Tuning a nanobody against a HEAT repeat protein

The target was a HEAT repeat domain-containing protein from a marine sediment metagenome.

Target sequence: MAENKDVEGLIGVLIHNKNKHIVKRAIFALGEIKDKKAVEPLIEVGLKSGLITIRSAAIRALGDIGSNEAVKPLTMLMNDEKEKLNVREEISEVLGKIASEEVVTSLIAALG

Starting nanobody, numbered sequentially along the chain: EVQLVESGGGLVQAGGSLRLSCVASGINVRDHSLAWYRQPPGNERDWVATIWSTNLSYADSVKGRFTVSRDNAKNTLYLQMNSLEPEDTATYYCWDNNEWIWGQGTLVTVSS

In silico complex, binder last:
Amino acid sequence: MAENKDVEGLIGVLIHNKNKHIVKRAIFALGEIKDKKAVEPLIEVGLKSGLITIRSAAIRALGDIGSNEAVKPLTMLMNDEKEKLNVREEISEVLGKIASEEVVTSLIAALG
Amino acid sequence: EVQLVESGGGLVQAGGSLRLSCVASGINVRDHSLAWYRQPPGNERDWVATIWSTNLSYADSVKGRFTVSRDNAKNTLYLQMNSLEPEDTATYYCWDNNEWIWGQGTLVTVSS
């Protein structure tokens, strides 16, 4: 819970900071922390940003967190023909990462 | 093209209330992260409140007194400001966090 304040502060930066470089750094930090509290704001604000650099950062952070909640929104964006090809390819890699981690998690649960 | 137009500012006595409006065009307010900022005389723009998805976030200085909301049918973001104090005097701006654009602002003056 000591890190909960740091996560909430970083989510606040994502949601309302007007400096794109600071926002991008906050997104990377949320991905490193891997707290699932960040998943919804990354989907609703990061993935929907008009700035490609913010969208790309959010995609990577969601992959690092690995939550299944991101699968459907990422799949929708990957299939959006209006989205840039390199962004769609990045999503494909992230979806593969999430799927691989899900298999490992399921195996661990079955053994325990 | 995306435009945000604020209105509803004016002169009000301390303890009073105002409701600000931000009418959007070129976007659907339903789908965007939208915020209010304020710029006190001689100062930088400070974050006030954000609505994103089904979530509301507020700066500590306005919690309990201000409420952000939206009307999707009118494509309008609102800021209800209650218990106003002279320190709330500022030009209030609407911000679209997805498009990274500002409105033109509406002046609120709170007298003693």
């Amino acid at each position: 819970m000591a890190e909960n304040k740091d996560v909430e502060g970083l989510i606040g930066v994502l949601i309302h900071n007007k400096n794109k470089h600071i926002v991008k750094r906050a997104i990377f930090a949320l991905g490193e922390i891997k707290d699932k509290k960040a998943v919804e704001p990354l989907i609703e604000v990061g993935l929907k940003s008009g700035l490609i650099t913010i969208r790309s950062a959010a995609i990577r952070a969601l992959g690092d967190i690995g939550s299944n909640e991101a699968v459907k929104p990422l799949t929708m964006l990957m299939n959006d023909e209006k989205e840039k090809l390199n962004v769609r390819e990045e999503i494909s890699e992230v979806l593969g990462k999430i799927a691989s981690e899900e298999v490992v998690t399921s195996l661990i649960a079955a053994l325990g | 093209e995306v435009q945000l137009v604020e209105s509803g500012g004016g002169l009000v006595q301390a303890g009073g209330s105002l409701r600000l409006s931000c009418v959007a065009s070129g976007i659907n307010v339903r789908d965007h992260s939208l915020a209010w900022y304020r710029q006190p005389p001689g100062n930088e723009r400070d974050w006030v409140a954000t609505i994103w998805s089904t979530n509301l976030s507020y700066a500590d200085s306005v919690k309990g007194r201000f409420t952000v909301s939206r009307d999707n049918a009118k494509n309008t973001l609102y800021l209800q400001m209650n218990s106003l104090e002279p320190e709330d005097t500022a030009t209030y701006y609407c911000w679209d966090n997805n498009e990274w654009i500002w409105g033109q602002g509406t002046l609120v003056t709170v007298s003693s």

All structures and binding outcomes here were predicted by computer, not measured.

The first trial changed the binder's S to A at position 33 in CDR1 and N to M at position 98 in CDR3. With both in place, predicted binding was stronger, and this design replaced the starting one as the reference. A33 still rested against the target's V45. M98 gave up a hydrogen bond to the target's K48 backbone but lay against both V45 and K48, keeping the backbone bond to G50. Covering valine with nonpolar atoms may have helped, though neither change was tested alone.

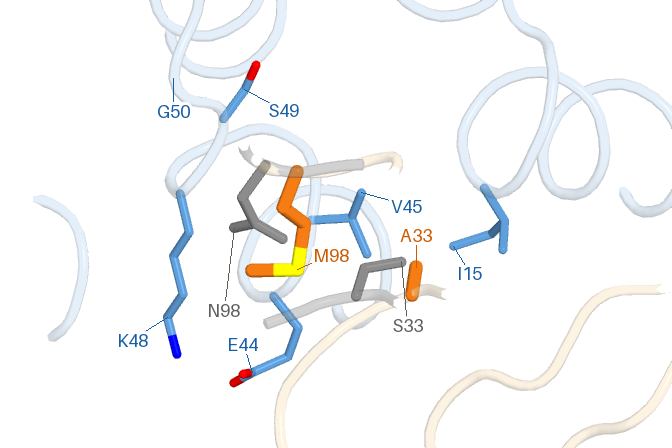
N to M at 98 and S to A at 33 near target V45, K48 and G50, with old side chains gray, new ones orange and target residues blue. Each close-up shows one of several predicted models, with close polar atoms joined by dashes; the text follows the consensus of the predictions, so the two can differ.

The second trial changed A to Y at position 33 and T to I at position 50 in CDR2. In terms of predicted binding, this was a step backward. Y33 hydrogen bonded to the target's I15 backbone and I50 kept threonine's contacts, but the binder's framework Y37 lost its bond to the target's K18 backbone.

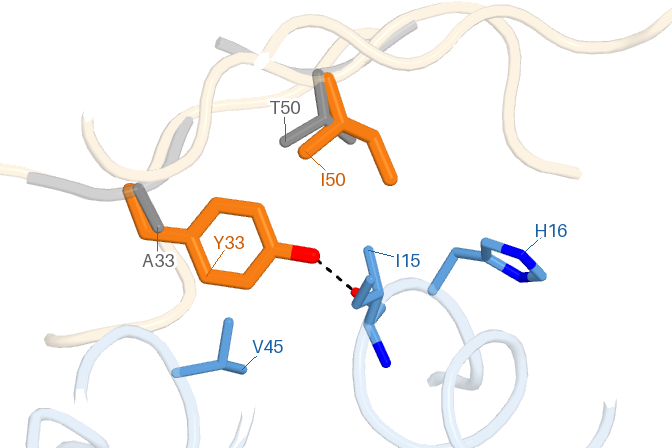
A to Y at 33 and T to I at 50 near target I15, H16 and V45, with the old binder laid onto the new pose.

Next came A to T at position 33 and M to Q at position 98, which left computed affinity about unchanged. Q98 restored the hydrogen bond to the target's K48 backbone but let go of V45, which T33 only grazed. Polar gains may have offset lost packing.

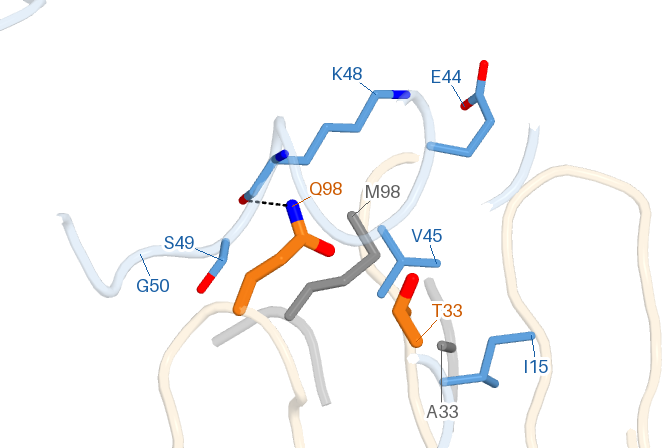
M to Q at 98 and A to T at 33 near target V45 and K48.

With N to A at position 97 in CDR3, modelled binding was stronger, and the change was carried forward. Asparagine had pressed against the target's I15 and bonded to its backbone, whereas alanine merely brushed I15 and H16. The contacts did not explain the gain.

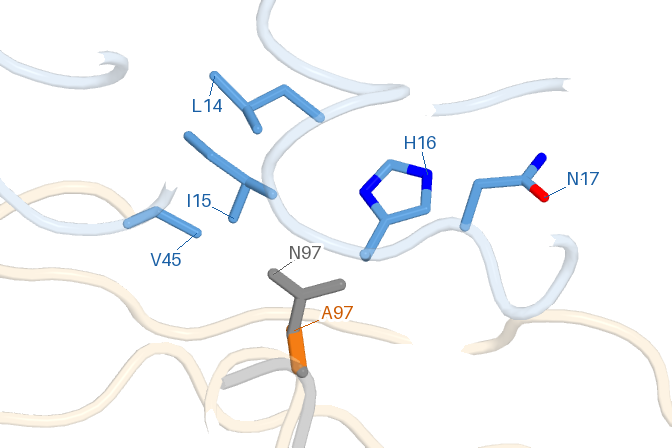
N to A at 97 near target L14, I15 and H16.

The fifth trial, A to I at position 33 with W to F at position 95 in CDR3, was a large step backward in predicted binding. In the reference, A33 had skimmed the target's I15 and V45, and W95 had lain against its K18. The variant could not be placed reliably, so its contacts were unknown.

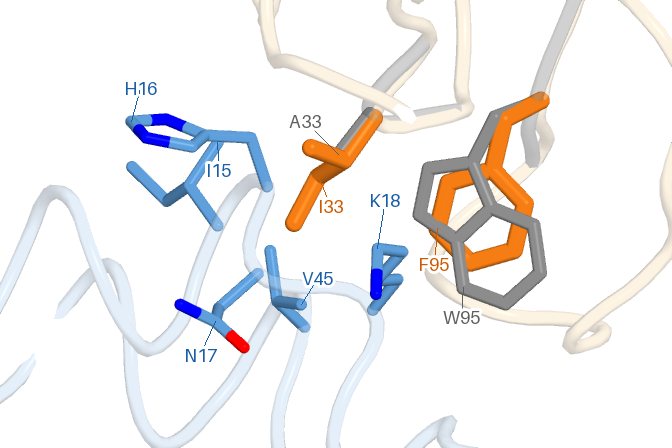
A to I at 33 and W to F at 95 near target I15, K18 and V45, with the variant laid onto the earlier pose.

Changing T to S at position 50 and N to R at position 55, both in CDR2, raised predicted affinity and gave a new reference. S50 kept threonine's hydrogen bond and packing with the target's H16. N55 had lacked a steady partner, but R55 formed a salt bridge with the target's E8 and leaned on its I11. Arginine's charged tip and long stem plausibly suited that pair, although serine may also have contributed.

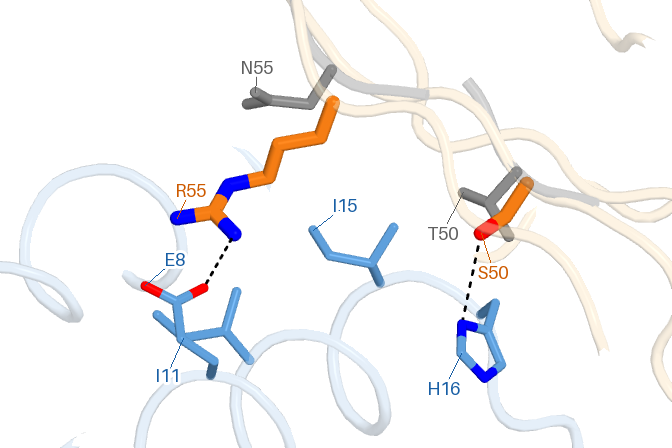
T to S at 50 and N to R at 55 near target E8, I11 and H16.

With W to I at position 52 in CDR2, expected binding was far weaker. Tryptophan had spanned the target's helical residues I15, E40, P41, E44 and V45, and without it no dependable binding arrangement emerged. Isoleucine was probably too small to cover that surface.

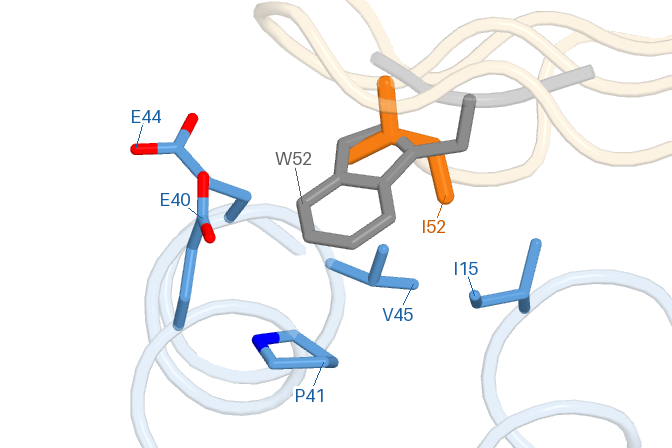
W to I at 52 near target I15, E40, P41, E44 and V45.

For computed binding, W to T at position 100 in CDR3 was a major setback. Tryptophan had contacted the target's K18, N19, K20, V23, L51 and I54 and hydrogen bonded to its S49. Threonine reached only L51, suggesting that the broad ring was needed to fill this site.

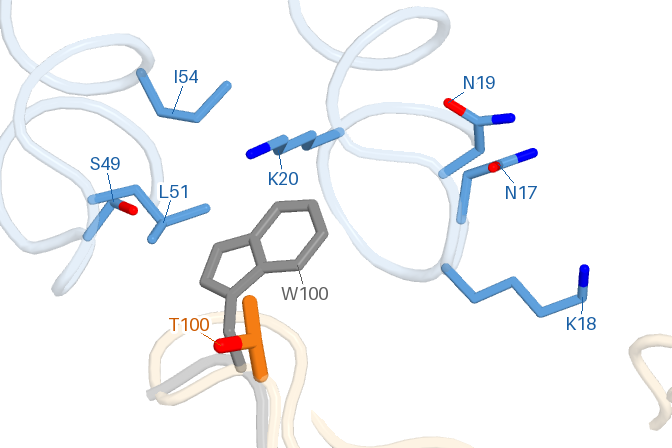
W to T at 100 near target K18, K20, S49, L51 and I54.

The ninth trial changed R to E at position 55 and W to N at position 95, which sharply lowered predicted affinity. No trustworthy pose remained. Glutamate might have repelled the target's E8, arginine's former partner, while asparagine offered less surface than tryptophan to the target's K18.

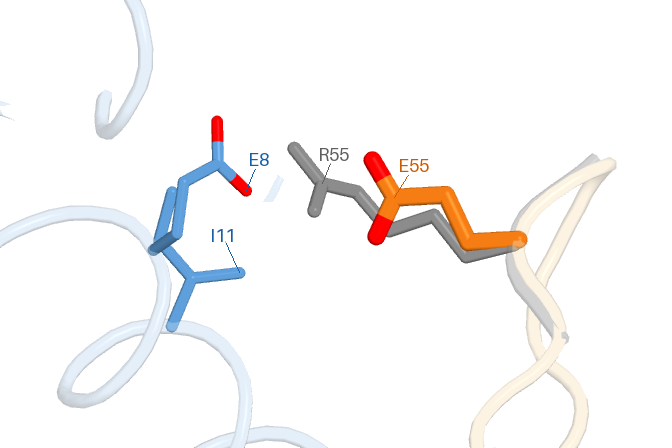
R to E at 55 near target E8 and I11, with the variant laid onto the earlier pose.

With S to T at position 50 and A to V at position 97, modelled binding was weaker than for the reference. Both new side chains settled against the target's I15, but serine's hydrogen bond to H16 disappeared. The binder's R55 also left the target's E8 and I11 for E40, so small additions of bulk seemed to have effects further away.

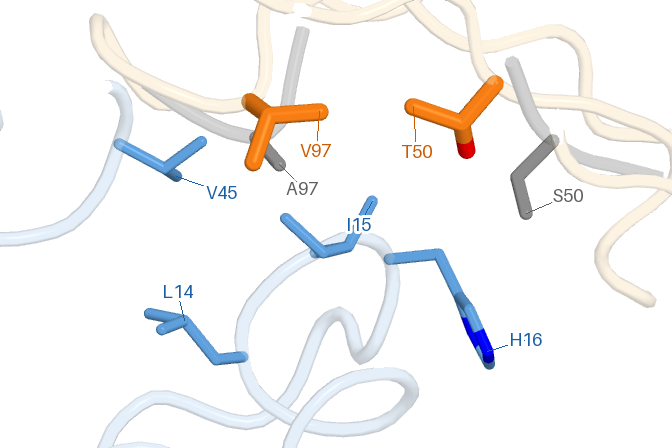
A to V at 97 and S to T at 50 near target I15 and H16.

Pairing A to L at position 97 with W to Q at position 100 was a large loss for predicted binding. The resulting complex was too uncertain to read contacts from. Removing the binder's W100 had already been costly alone, so leucine's share was unclear.

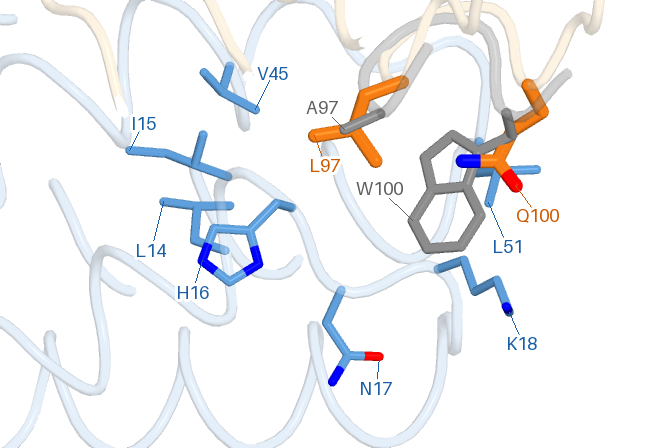
W to Q at 100 and A to L at 97 near target I15, K18 and L51.

The twelfth trial changed A to S at position 33 and M to N at position 98, restoring the starting residues there, and greatly lowered computed affinity. N98 bonded to the target's E44 backbone, but neither position sat firmly against V45 any longer. Nonpolar cover again seemed useful, though the polar pair in the third trial had been tolerated.

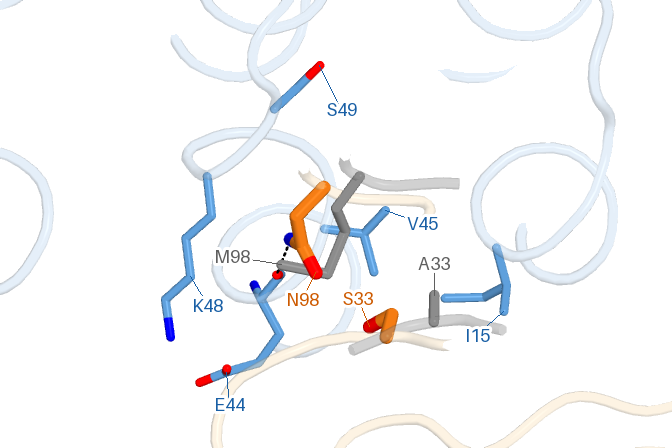
M to N at 98 and A to S at 33 near target E44, V45 and K48.

With A to K at position 97 and M to R at position 98, predicted binding was much weaker. The new side chains hydrogen bonded to the target's backbone at L14, N17 and K48, yet the binder's A33 and S50 lost packing. Crowding, or placing positive charge near the target's K48, may have outweighed the new bonds.

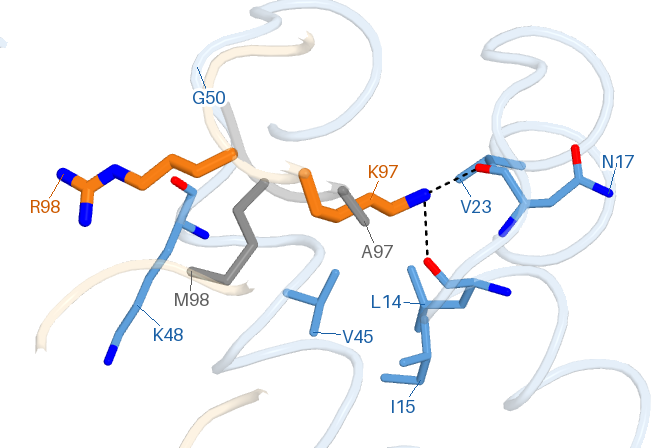
M to R at 98 and A to K at 97 near target L14, N17 and K48.

In modelled binding, A to G at position 35 in CDR1 with W to F at position 95 was a long step backward. Glycine lost alanine's faint touch on the target's H16, while F95 still met its K18. Elsewhere, the target's I11 and I54 lost contact with the binder's R55 and W100. These modest shifts did not readily explain so large a drop.

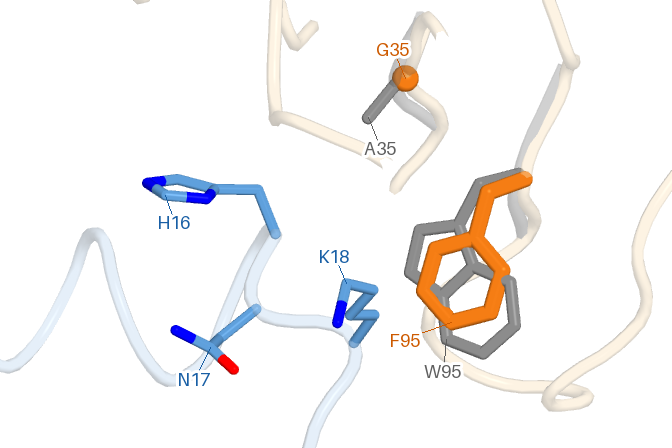
W to F at 95 and A to G at 35 near target H16, N17 and K18.

Changing W to S at position 52 and A to F at position 97 cut expected affinity steeply. The binder had no convincing placement on the target. Losing the broad contact of its W52 was a likely cause, although phenylalanine may also have fitted poorly.

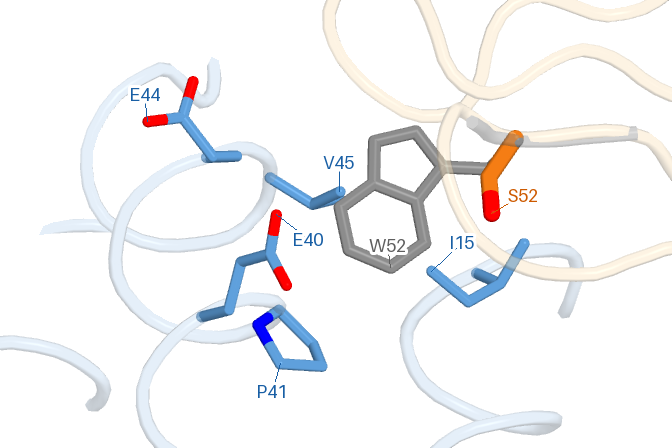
W to S at 52 near target I15, P41 and V45, with the variant laid onto the earlier pose.

With W to A at position 52 and M to F at position 98, computed binding was far weaker. F98 preserved methionine's contacts, whereas A52 scarcely reached the target's I15 and V45 and lost E40, P41 and E44 altogether. That pointed again toward the missing tryptophan.

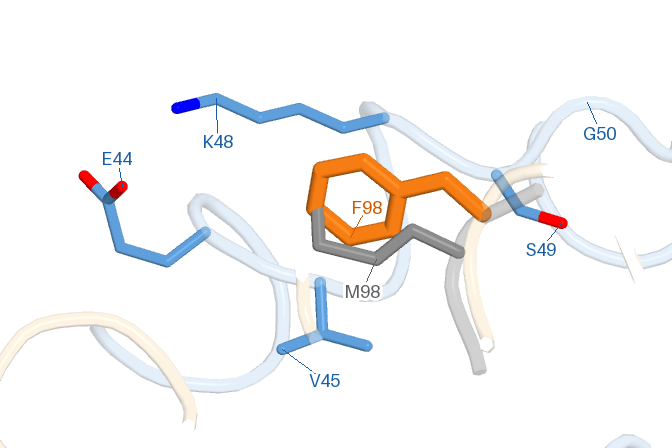
M to F at 98 near target V45, K48 and G50.

For predicted binding, A to Q at position 97 was neither a clear gain nor a loss, so the reference kept alanine. Glutamine nestled against the target's L14, I15 and H16 and bonded to the backbone of L14 and N17. The binder's A33 and W100 lost some packing, perhaps cancelling the benefit.

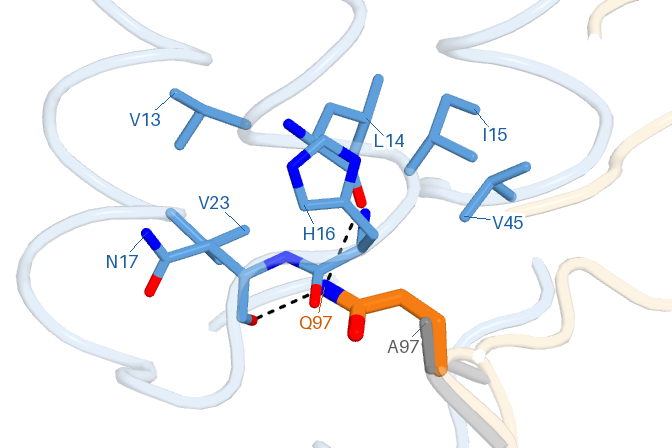
A to Q at 97 near target L14, I15, H16 and N17.

On its own, A to I at position 33 lowered modelled affinity substantially. I33 kept contact with the target's V45 but not I15. The binder's W52 came away from V45, and its R55 traded the target's E8 and I11 for E40. Isoleucine may have nudged CDR2 out of position.

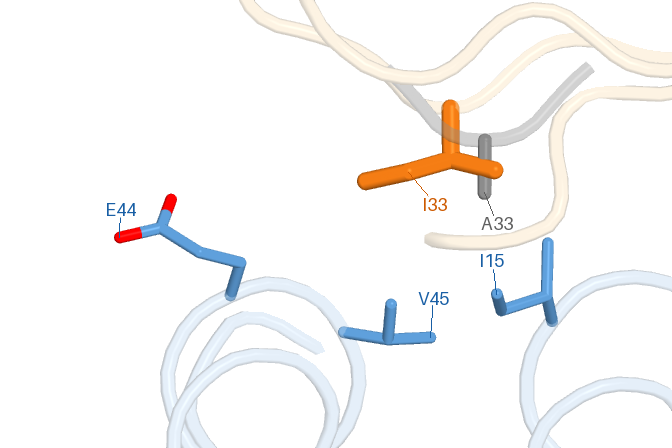
A to I at 33 near target I15, E44 and V45.

The best design was the reference from the sixth trial, carrying A33, S50, R55, A97 and M98. It was predicted to bind far better than the start, with a confidently modelled interface.

Final sequence: EVQLVESGGGLVQAGGSLRLSCVASGINVRDHALAWYRQPPGNERDWVASIWSTRLSYADSVKGRFTVSRDNAKNTLYLQMNSLEPEDTATYYCWDAMEWIWGQGTLVTVSS

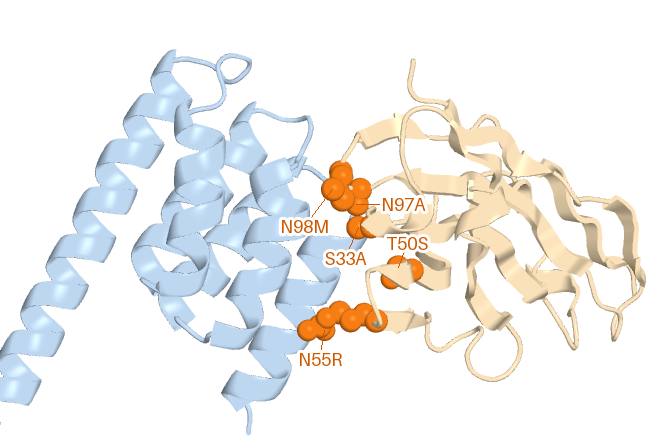
The whole final complex, with the target pale blue, the binder pale orange and side chains that differ from the start as orange spheres.

The predictions favored a binder anchored by W52 across the target's helical surface around P41 and V45, and by W100 among its K20, L51 and I54. They also favored keeping the binder's W95, which joined framework Y37, R45 and W102 around the target's K18, although it was never changed alone.

Around those anchors, the preferred pairs were a small A33 with a flexible, nonpolar M98 over the target's V45, and a small, polar S50 at the target's H16 with a positive R55 reaching its E8. Binder position 97 did well with alanine or glutamine. The predictions argued against shrinking the tryptophans, putting bulky residues at 33, or placing positive charges at 97 and 98 together, and they did not reward extra hydrogen bonds that came at the expense of packing.